Q: How does a nanobody grip a surface where greasy side chains sit among charged and polar ones, on helices running beside a strand? The target is a RelE/ParE family toxin from a type II toxin-antitoxin system of Deinococcus.

Target: MPTHTIAFDPGAQADLNKLDPTTRTQIDKALVRLASNPNLGKPLKKPLAGLYSLHAARKRYRIVYDIDTASATITVLAIGARQSGKRSDPYATTRRRA

Starting nanobody: QVQLVESGGGLVQAGGSLRLSCGASGTDVYFQVMGWYRQASGKQRELVASILLSIGTKYADSVKGRFTISRDNAKNTVYLQMNSLKPEDTAVYYCKATTRVSREPEEYWGQGTQVTVSS

The two are predicted to dock like this:
């Protein structure tokens, strides 16, 4: 039973729109699990301290999100394949959108 | 402008099947929740089925085992497969979609499609 609602920031909506249907289904599975257990992801370090990351789609993708306990809302900030050092990397993307 | 358009309603004999479709136009937003509600004459609108993203399904007790909600992840399209239909399923069926940008929810409703189940 979900304990949190899922919201998508505009950038995360754009990220979702770029995914092929199979990958989007795998992301959906991870998000449904997250809605029932928001602490499934790992807390991030500086400069993204306070945010969380969940692995999805056979560990190829990261879902970067925020938890607001007061409103019981998980806000998805970025979704992308892990590409360390590249502009398309979801952590770099999240920093630019912040 | 976002518009939800239902299709697939009609007249069917008891025990029959219908498949409702609801497509969104005017947006490429991926709705967090889509679903079906129904309203029989003189009654309150009630939830029939909802789907969180493409997987998290929820059903009214009266339709469990007979109706299946599903969603096409390539499109903002939700379906309701209605099997073993009964006269009490007669109603106008409405599509609903919800998007939440940050914490600001927006809800959209379709115009409704009539389902009539004859005995």
């Amino acid at each position: 039973m979900p304990t949190h609602t899922i919201a998508f920031d505009p950038g995360a909506q754009a990220d979702l729109n770029k995914l092929d249907p199979t990958t989007r289904t795998q992301i959906d599975k991870a998000l449904v699990r997250l809605a029932s257990n928001p602490n499934l992801g790992k807390p991030l370090k500086k400069p993204l301290a306070g945010l969380y990351s969940l692995h999805a789609a056979r560990k190829r993708y990261r879902i970067v999100y925020d938890i607001d306990t007061a409103s019981a809302t998980i806000t998805v900030l970025a979704i992308g394949a892990r590409q360390s050092g590249k502009r398309s990397d979801p952590y770099a993307t999240t920093r630019r959108r912040a | 402008q976002v518009q939800l358009v239902e299709s697939g309603g009609g007249l069917v004999q008891a025990g029959g099947s219908l498949r409702l479709s609801c497509g969104a136009s005017g947006t490429d937003v991926y709705f967090q929740v889509m679903g079906w509600y129904r309203q029989a004459s003189g009654k309150q609108r009630e939830l029939v089925a909802s789907i969180l993203l493409s997987i998290g399904t929820k059903y009214a007790d009266s339709v469990k085992g007979r109706f299946t909600i599903s969603r096409d992840n390539a499109k903002n399209t939700v379906y309701l497969q209605m099997n073993s239909l009964k006269p009490e399923d007669t109603a106008v069926y409405y599509c609903k979609a919800t998007t939440r940008v940050s914490r600001e929810p927006e809800e959209y409703w379709g115009q409704g499609t009539q389902v009539t189940v004859s005995s």

A: It has to cover the nonpolar patches while giving buried polar groups hydrogen-bond partners. All structures and outcomes here are model predictions, untested by experiment. Numbering is sequential along each chain, not by an antibody scheme. Each trial mutates the nanobody and is compared with the reference, the best design so far.

Q: Would L53→I + S102→G outcompete the starting design for the target?

A: No, it is predicted to lose. In the reference, CDR2's L53 rests against target F8, D28 and L31, and CDR3's S102 hydrogen-bonds to target D9. The variant has no reliable pose; either the altered branching or the lost hydroxyl could be responsible.

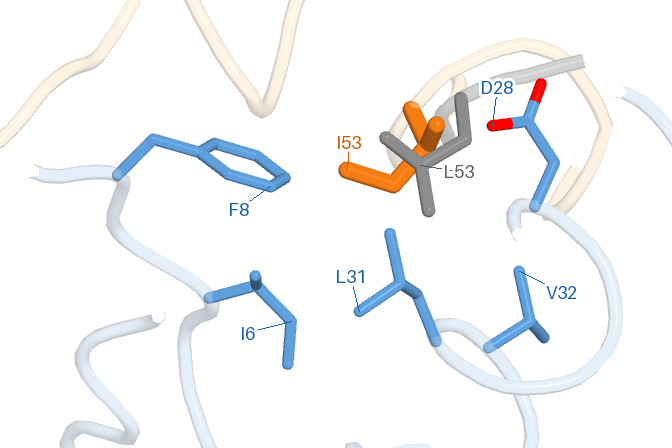
L53→I near target F8, D28 and L31, with the old side chain gray, the new one orange and target residues blue. Only one of the repeated predictions is pictured each time, with dashes for its possible hydrogen bonds; the text follows the consensus of the predictions, so the two can differ.

Q: Hypothetically, would D28→Q + S54→R make binding worse or better?

A: Worse, by prediction, with no dependable placement. The nanobody's own D28, in CDR1, makes a backbone hydrogen bond to target N17, while its S54 hydrogen-bonds to target D28. Arginine complements that aspartate's charge but may be too long for serine's spot.

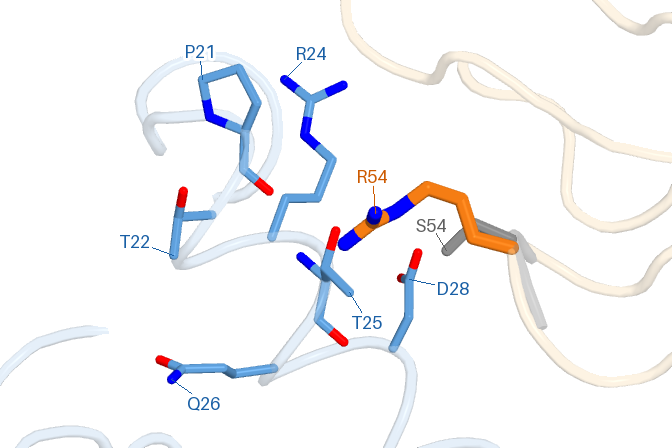
S54→R overlaid on the reference pose, near target R24, T25 and D28.

Q: Is L52→E + S54→K + T99→I deleterious?

A: Yes, it is modelled as deleterious, and the pose is uncertain. Nanobody L52 covers target V32, and T99 only grazes target Q13. Putting charge against valine and replacing the compact S54 are both plausible costs.

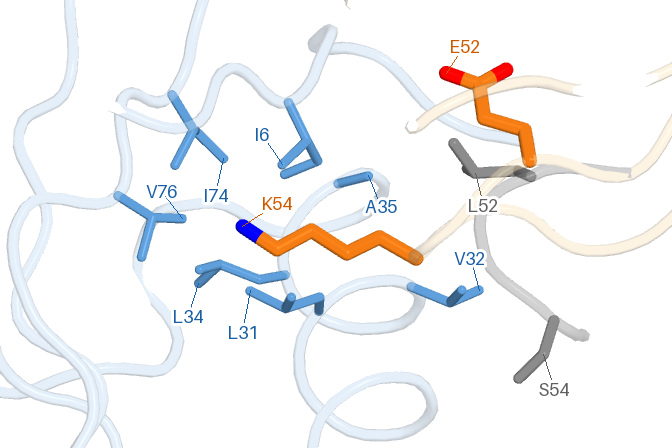
S54→K and L52→E overlaid on the reference pose, near target L31, V32 and A35.

Q: Would Y30→E + L53→F + V101→N make the binder better?

A: Probably not; it looks worse, with no clear docking. Nanobody Y30 lies against target R24 and D28 and hydrogen-bonds to the latter, so glutamate might bring repulsion. The variant also enlarges L53 and makes V101, which touches target P10, polar.

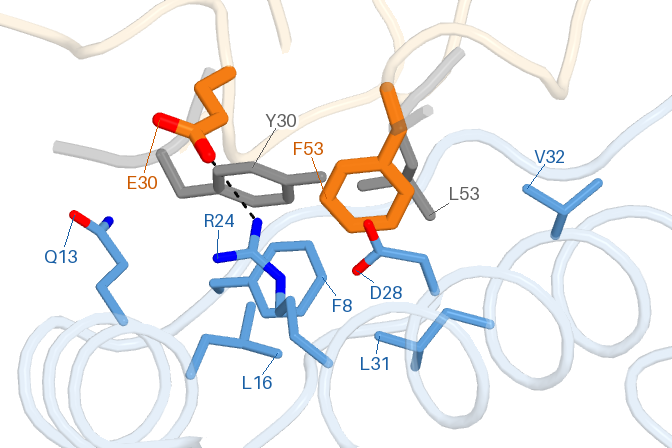
L53→F and Y30→E near target F8, R24, D28 and L31.

Q: Would Y30→I + R103→K outcompete the reference?

A: No, it would plausibly lose, and its position is unresolved. Isoleucine lacks the ring and hydroxyl that Y30 presents to target D28. Lysine keeps R103's charge but may sit differently against target T73.

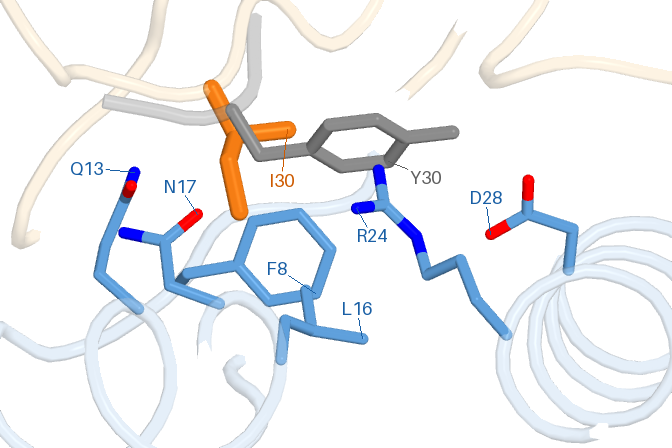
Y30→I near target Q13, R24 and D28.

Q: Would Y30→L + L53→V weaken or strengthen binding?

A: Weaken it, the prediction says, leaving no trustworthy pose. Leucine cannot reproduce tyrosine's side-chain hydrogen bond, and valine may fall short of target F8 and L31.

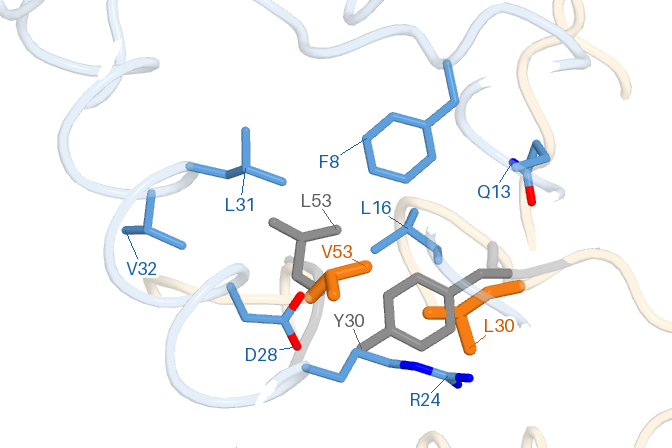
Y30→L and L53→V overlaid on the reference pose, near target F8, D28 and L31.

Q: Is Q32→N + I55→V + V101→I harmful?

A: Yes, harm is predicted, and no firm pose emerges. Nanobody Q32 touches target F8, and I55 lies on target K29 and V32. Shortening both could loosen the fit, though the larger side chain by target P10 cannot be judged separately.

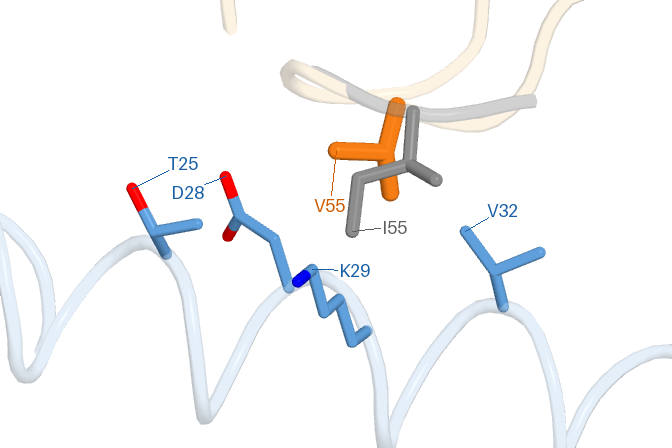
I55→V near target K29 and V32.

Q: Would L52→N + L53→I + S102→K improve the binder?

A: Probably not; it looks worse and has no settled placement. Lysine might pair with target D9, but the other mutations disturb the leucines covering target L31 and V32.

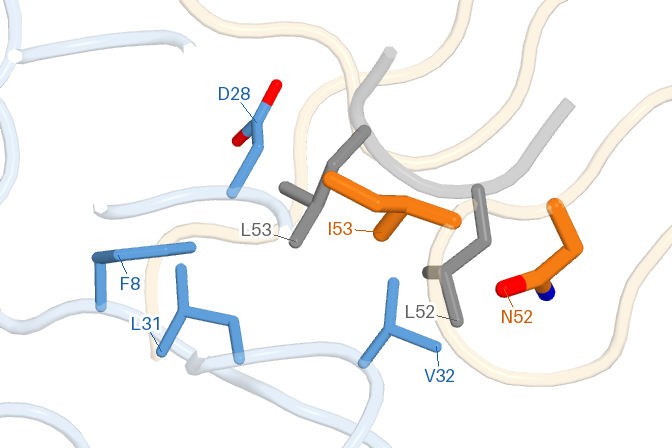
L53→I and L52→N near target F8, L31 and V32.

Q: Would L53→R + S102→M beat the reference?

A: No, it is expected to lose, with its docking unclear. Arginine brings charge toward nonpolar target F8 and L31, and methionine gives up serine's hydrogen bond to target D9. Either could cost.

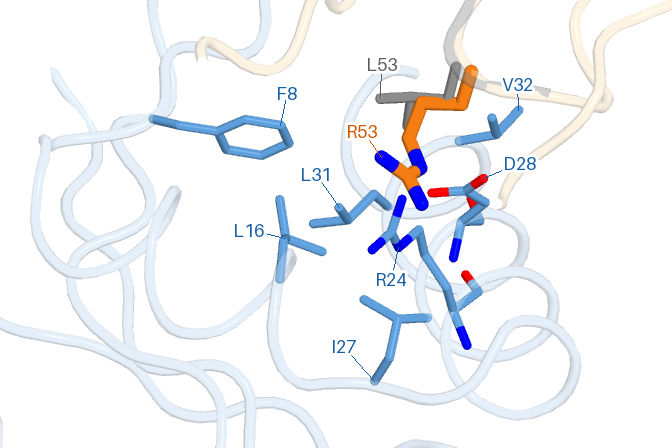
L53→R overlaid on the reference pose, near target F8, D28 and L31.

Q: Hypothetically, is binding worse or better with D28→M + Y30→F?

A: Worse in the model, which cannot place it reliably. Phenylalanine keeps the ring but drops the hydroxyl, suggesting that Y30's bond to target D28 matters. The accompanying methionine, at the position facing target N17, prevents a firm conclusion.

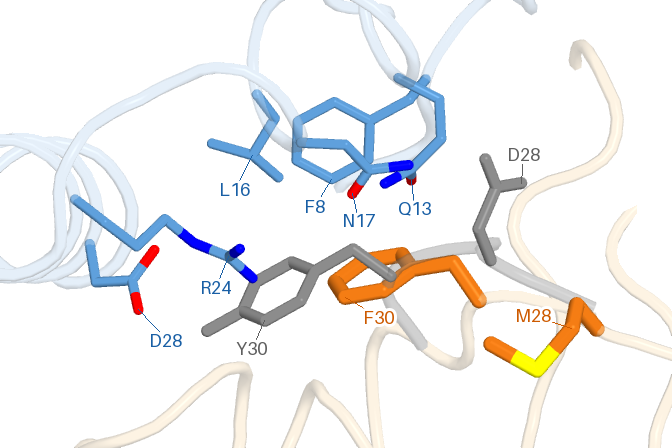
Y30→F and D28→M near target N17, R24 and D28.

Q: Is Q32→S + R100→K + S102→Y deleterious?

A: Yes, by prediction, and the pose is doubtful. Nanobody R100 lies on target A7 and pairs backbones with target F8, which lysine could also do in principle. Reduced reach at Q32 or added bulk beside target D9 might matter instead.

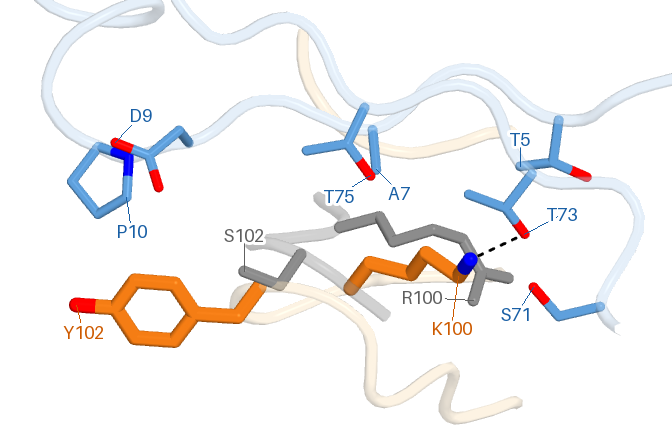
R100→K and S102→Y near target A7, D9 and P10.

Q: Would L53→I alone make the binder better?

A: Probably not; it looks worse, without a credible pose. Isoleucine is as large and greasy as leucine but branches nearer the backbone, so shape appears to matter against target F8, D28 and L31. This mutation could by itself account for the earlier losses that include it.

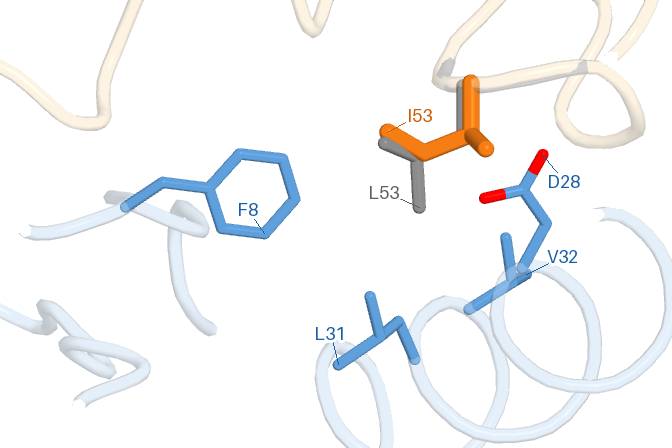
L53→I overlaid on the reference pose, near target F8, D28 and L31.

Q: Would G56→L outcompete the reference?

A: Yes, plausibly it would, and it becomes the reference. Glycine in CDR2 only skims target V32, whereas leucine settles against both V32 and target P2, probably extending the nonpolar seal.

Elsewhere, nanobody Y30 gains a backbone hydrogen bond to target N17, Q32 bonds to the backbone of target I6, and framework A74 meets target P21. Nanobody Q32 and L53 lose contact with target F8.

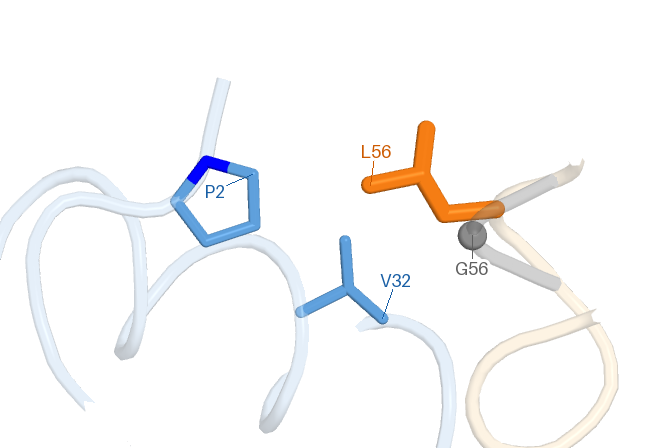
G56→L near target P2 and V32.

Q: Would I55→Q + V101→I make binding worse or better?

A: Far worse, as computed, with no convincing pose. Nanobody I55 now lies across target D28, K29 and V32, where a polar amide may be a poor substitute. V101, against target P10 and Q13, changes too, so the cause is not isolated.

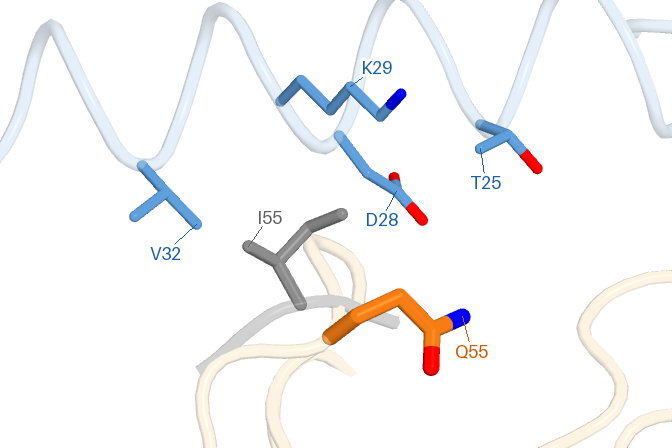
I55→Q overlaid on the reference pose, near target D28, K29 and V32.

Q: Is L52→Y + I55→Q + R100→N deleterious?

A: Yes, strongly so in the prediction, and its placement is uncertain. Tyrosine may crowd target V32, and asparagine lacks arginine's reach along target T5 and A7. I55→Q is common to both large drops, making it a suspect.

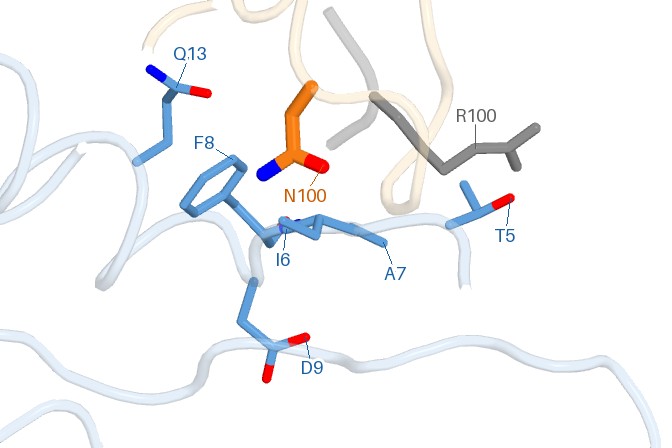
R100→N overlaid on the reference pose, near target T5, A7 and F8.

Q: Would T99→A + V101→I + S102→R make the binder better?

A: Probably, yes, and all three are carried forward. The mutated CDR3 residues do not explain why. A99 loses threonine's hydrogen bond to target Q13, and I101 keeps target P10 but leaves Q13. R102 only brushes target A7 through P10, where serine pairs backbones with F8.

Meanwhile, nanobody Q32 and L53 regain target F8, and the backbone bond to target N17 passes from nanobody Y30 to nanobody D28. The loop may be letting the whole binder reseat. V101→I is evidently tolerable in this company.

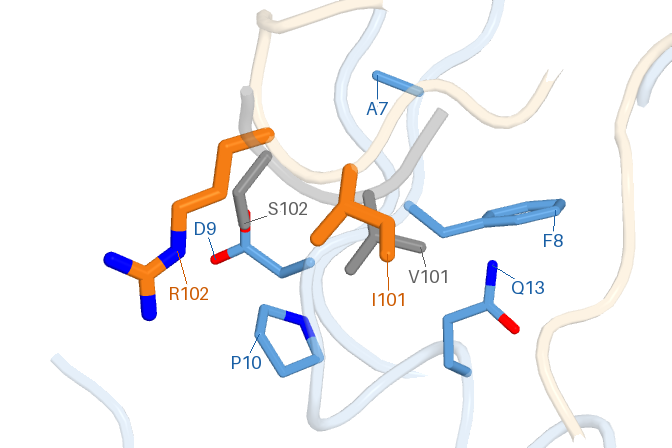
S102→R and V101→I near target F8, D9 and P10.

Q: Would R100→N + P105→S outcompete the reference?

A: Yes, plausibly it would, and both are kept. N100 gives up target T5, retains the contact with A7 and backbone pairing with F8, and adds a hydrogen bond to the target's I6 backbone. A short amide seems suited to this strand edge, so the earlier loss with R100→N may reflect its companions.

Neither proline nor serine at nanobody 105 holds a steady contact, though the swap could alter loop flexibility, so the credit cannot be divided. Nanobody L53 again loses target F8.

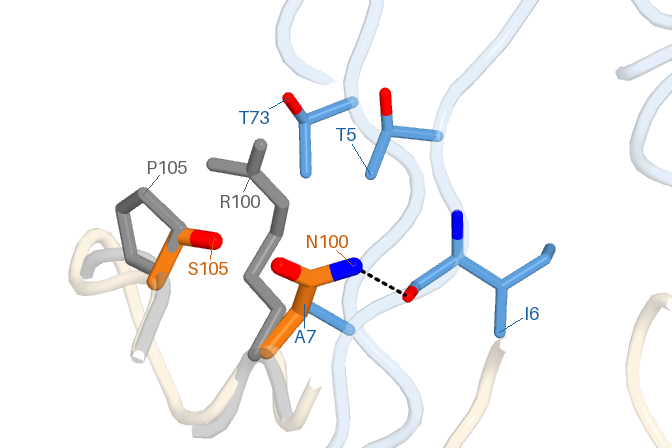
R100→N and P105→S near target T5, I6 and A7.

Q: Which design is best overall?

A: The one carrying G56→L + T99→A + R100→N + V101→I + S102→R + P105→S. It is predicted to be far better than the start, with a confidently modelled interface.

Final nanobody: QVQLVESGGGLVQAGGSLRLSCGASGTDVYFQVMGWYRQASGKQRELVASILLSILTKYADSVKGRFTISRDNAKNTVYLQMNSLKPEDTAVYYCKATANIRRESEEYWGQGTQVTVSS

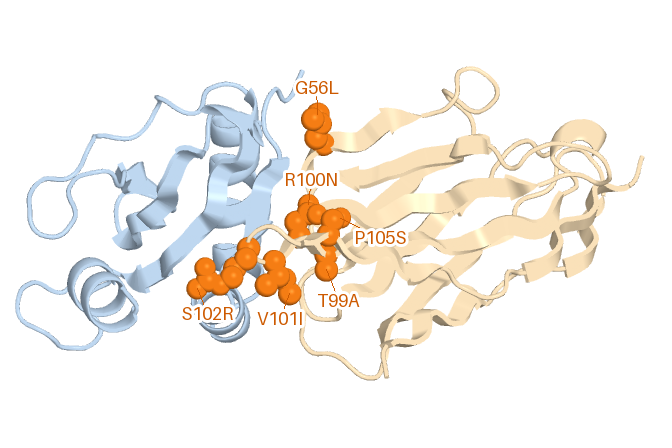
The final complex, with the target pale blue, the nanobody pale orange and side chains that differ from the start as orange spheres.

Q: What does this target want from a binder?

A: The predictions favor aliphatic side chains over target L31, V32 and P2, supplied by nanobody L52, L53, I55 and L56. Leucine at 53 and 56 has the most direct support, since each is examined alone.

They also favor neutral hydrogen-bond donors around target D28: nanobody Y30, S54 and the never-varied framework N73. Along the target's strand and adjoining loop, the final model has nanobody N100 bonding to the I6 and F8 backbone, I101 covering P10, and R102 pairing backbones with F8 while forming a salt bridge with D9.

The predictions disfavor isoleucine at nanobody 53. With less certainty, because these mutations come in combinations, they argue against replacing Y30, putting long cations at 54, or making 52, 53 or 55 polar or charged.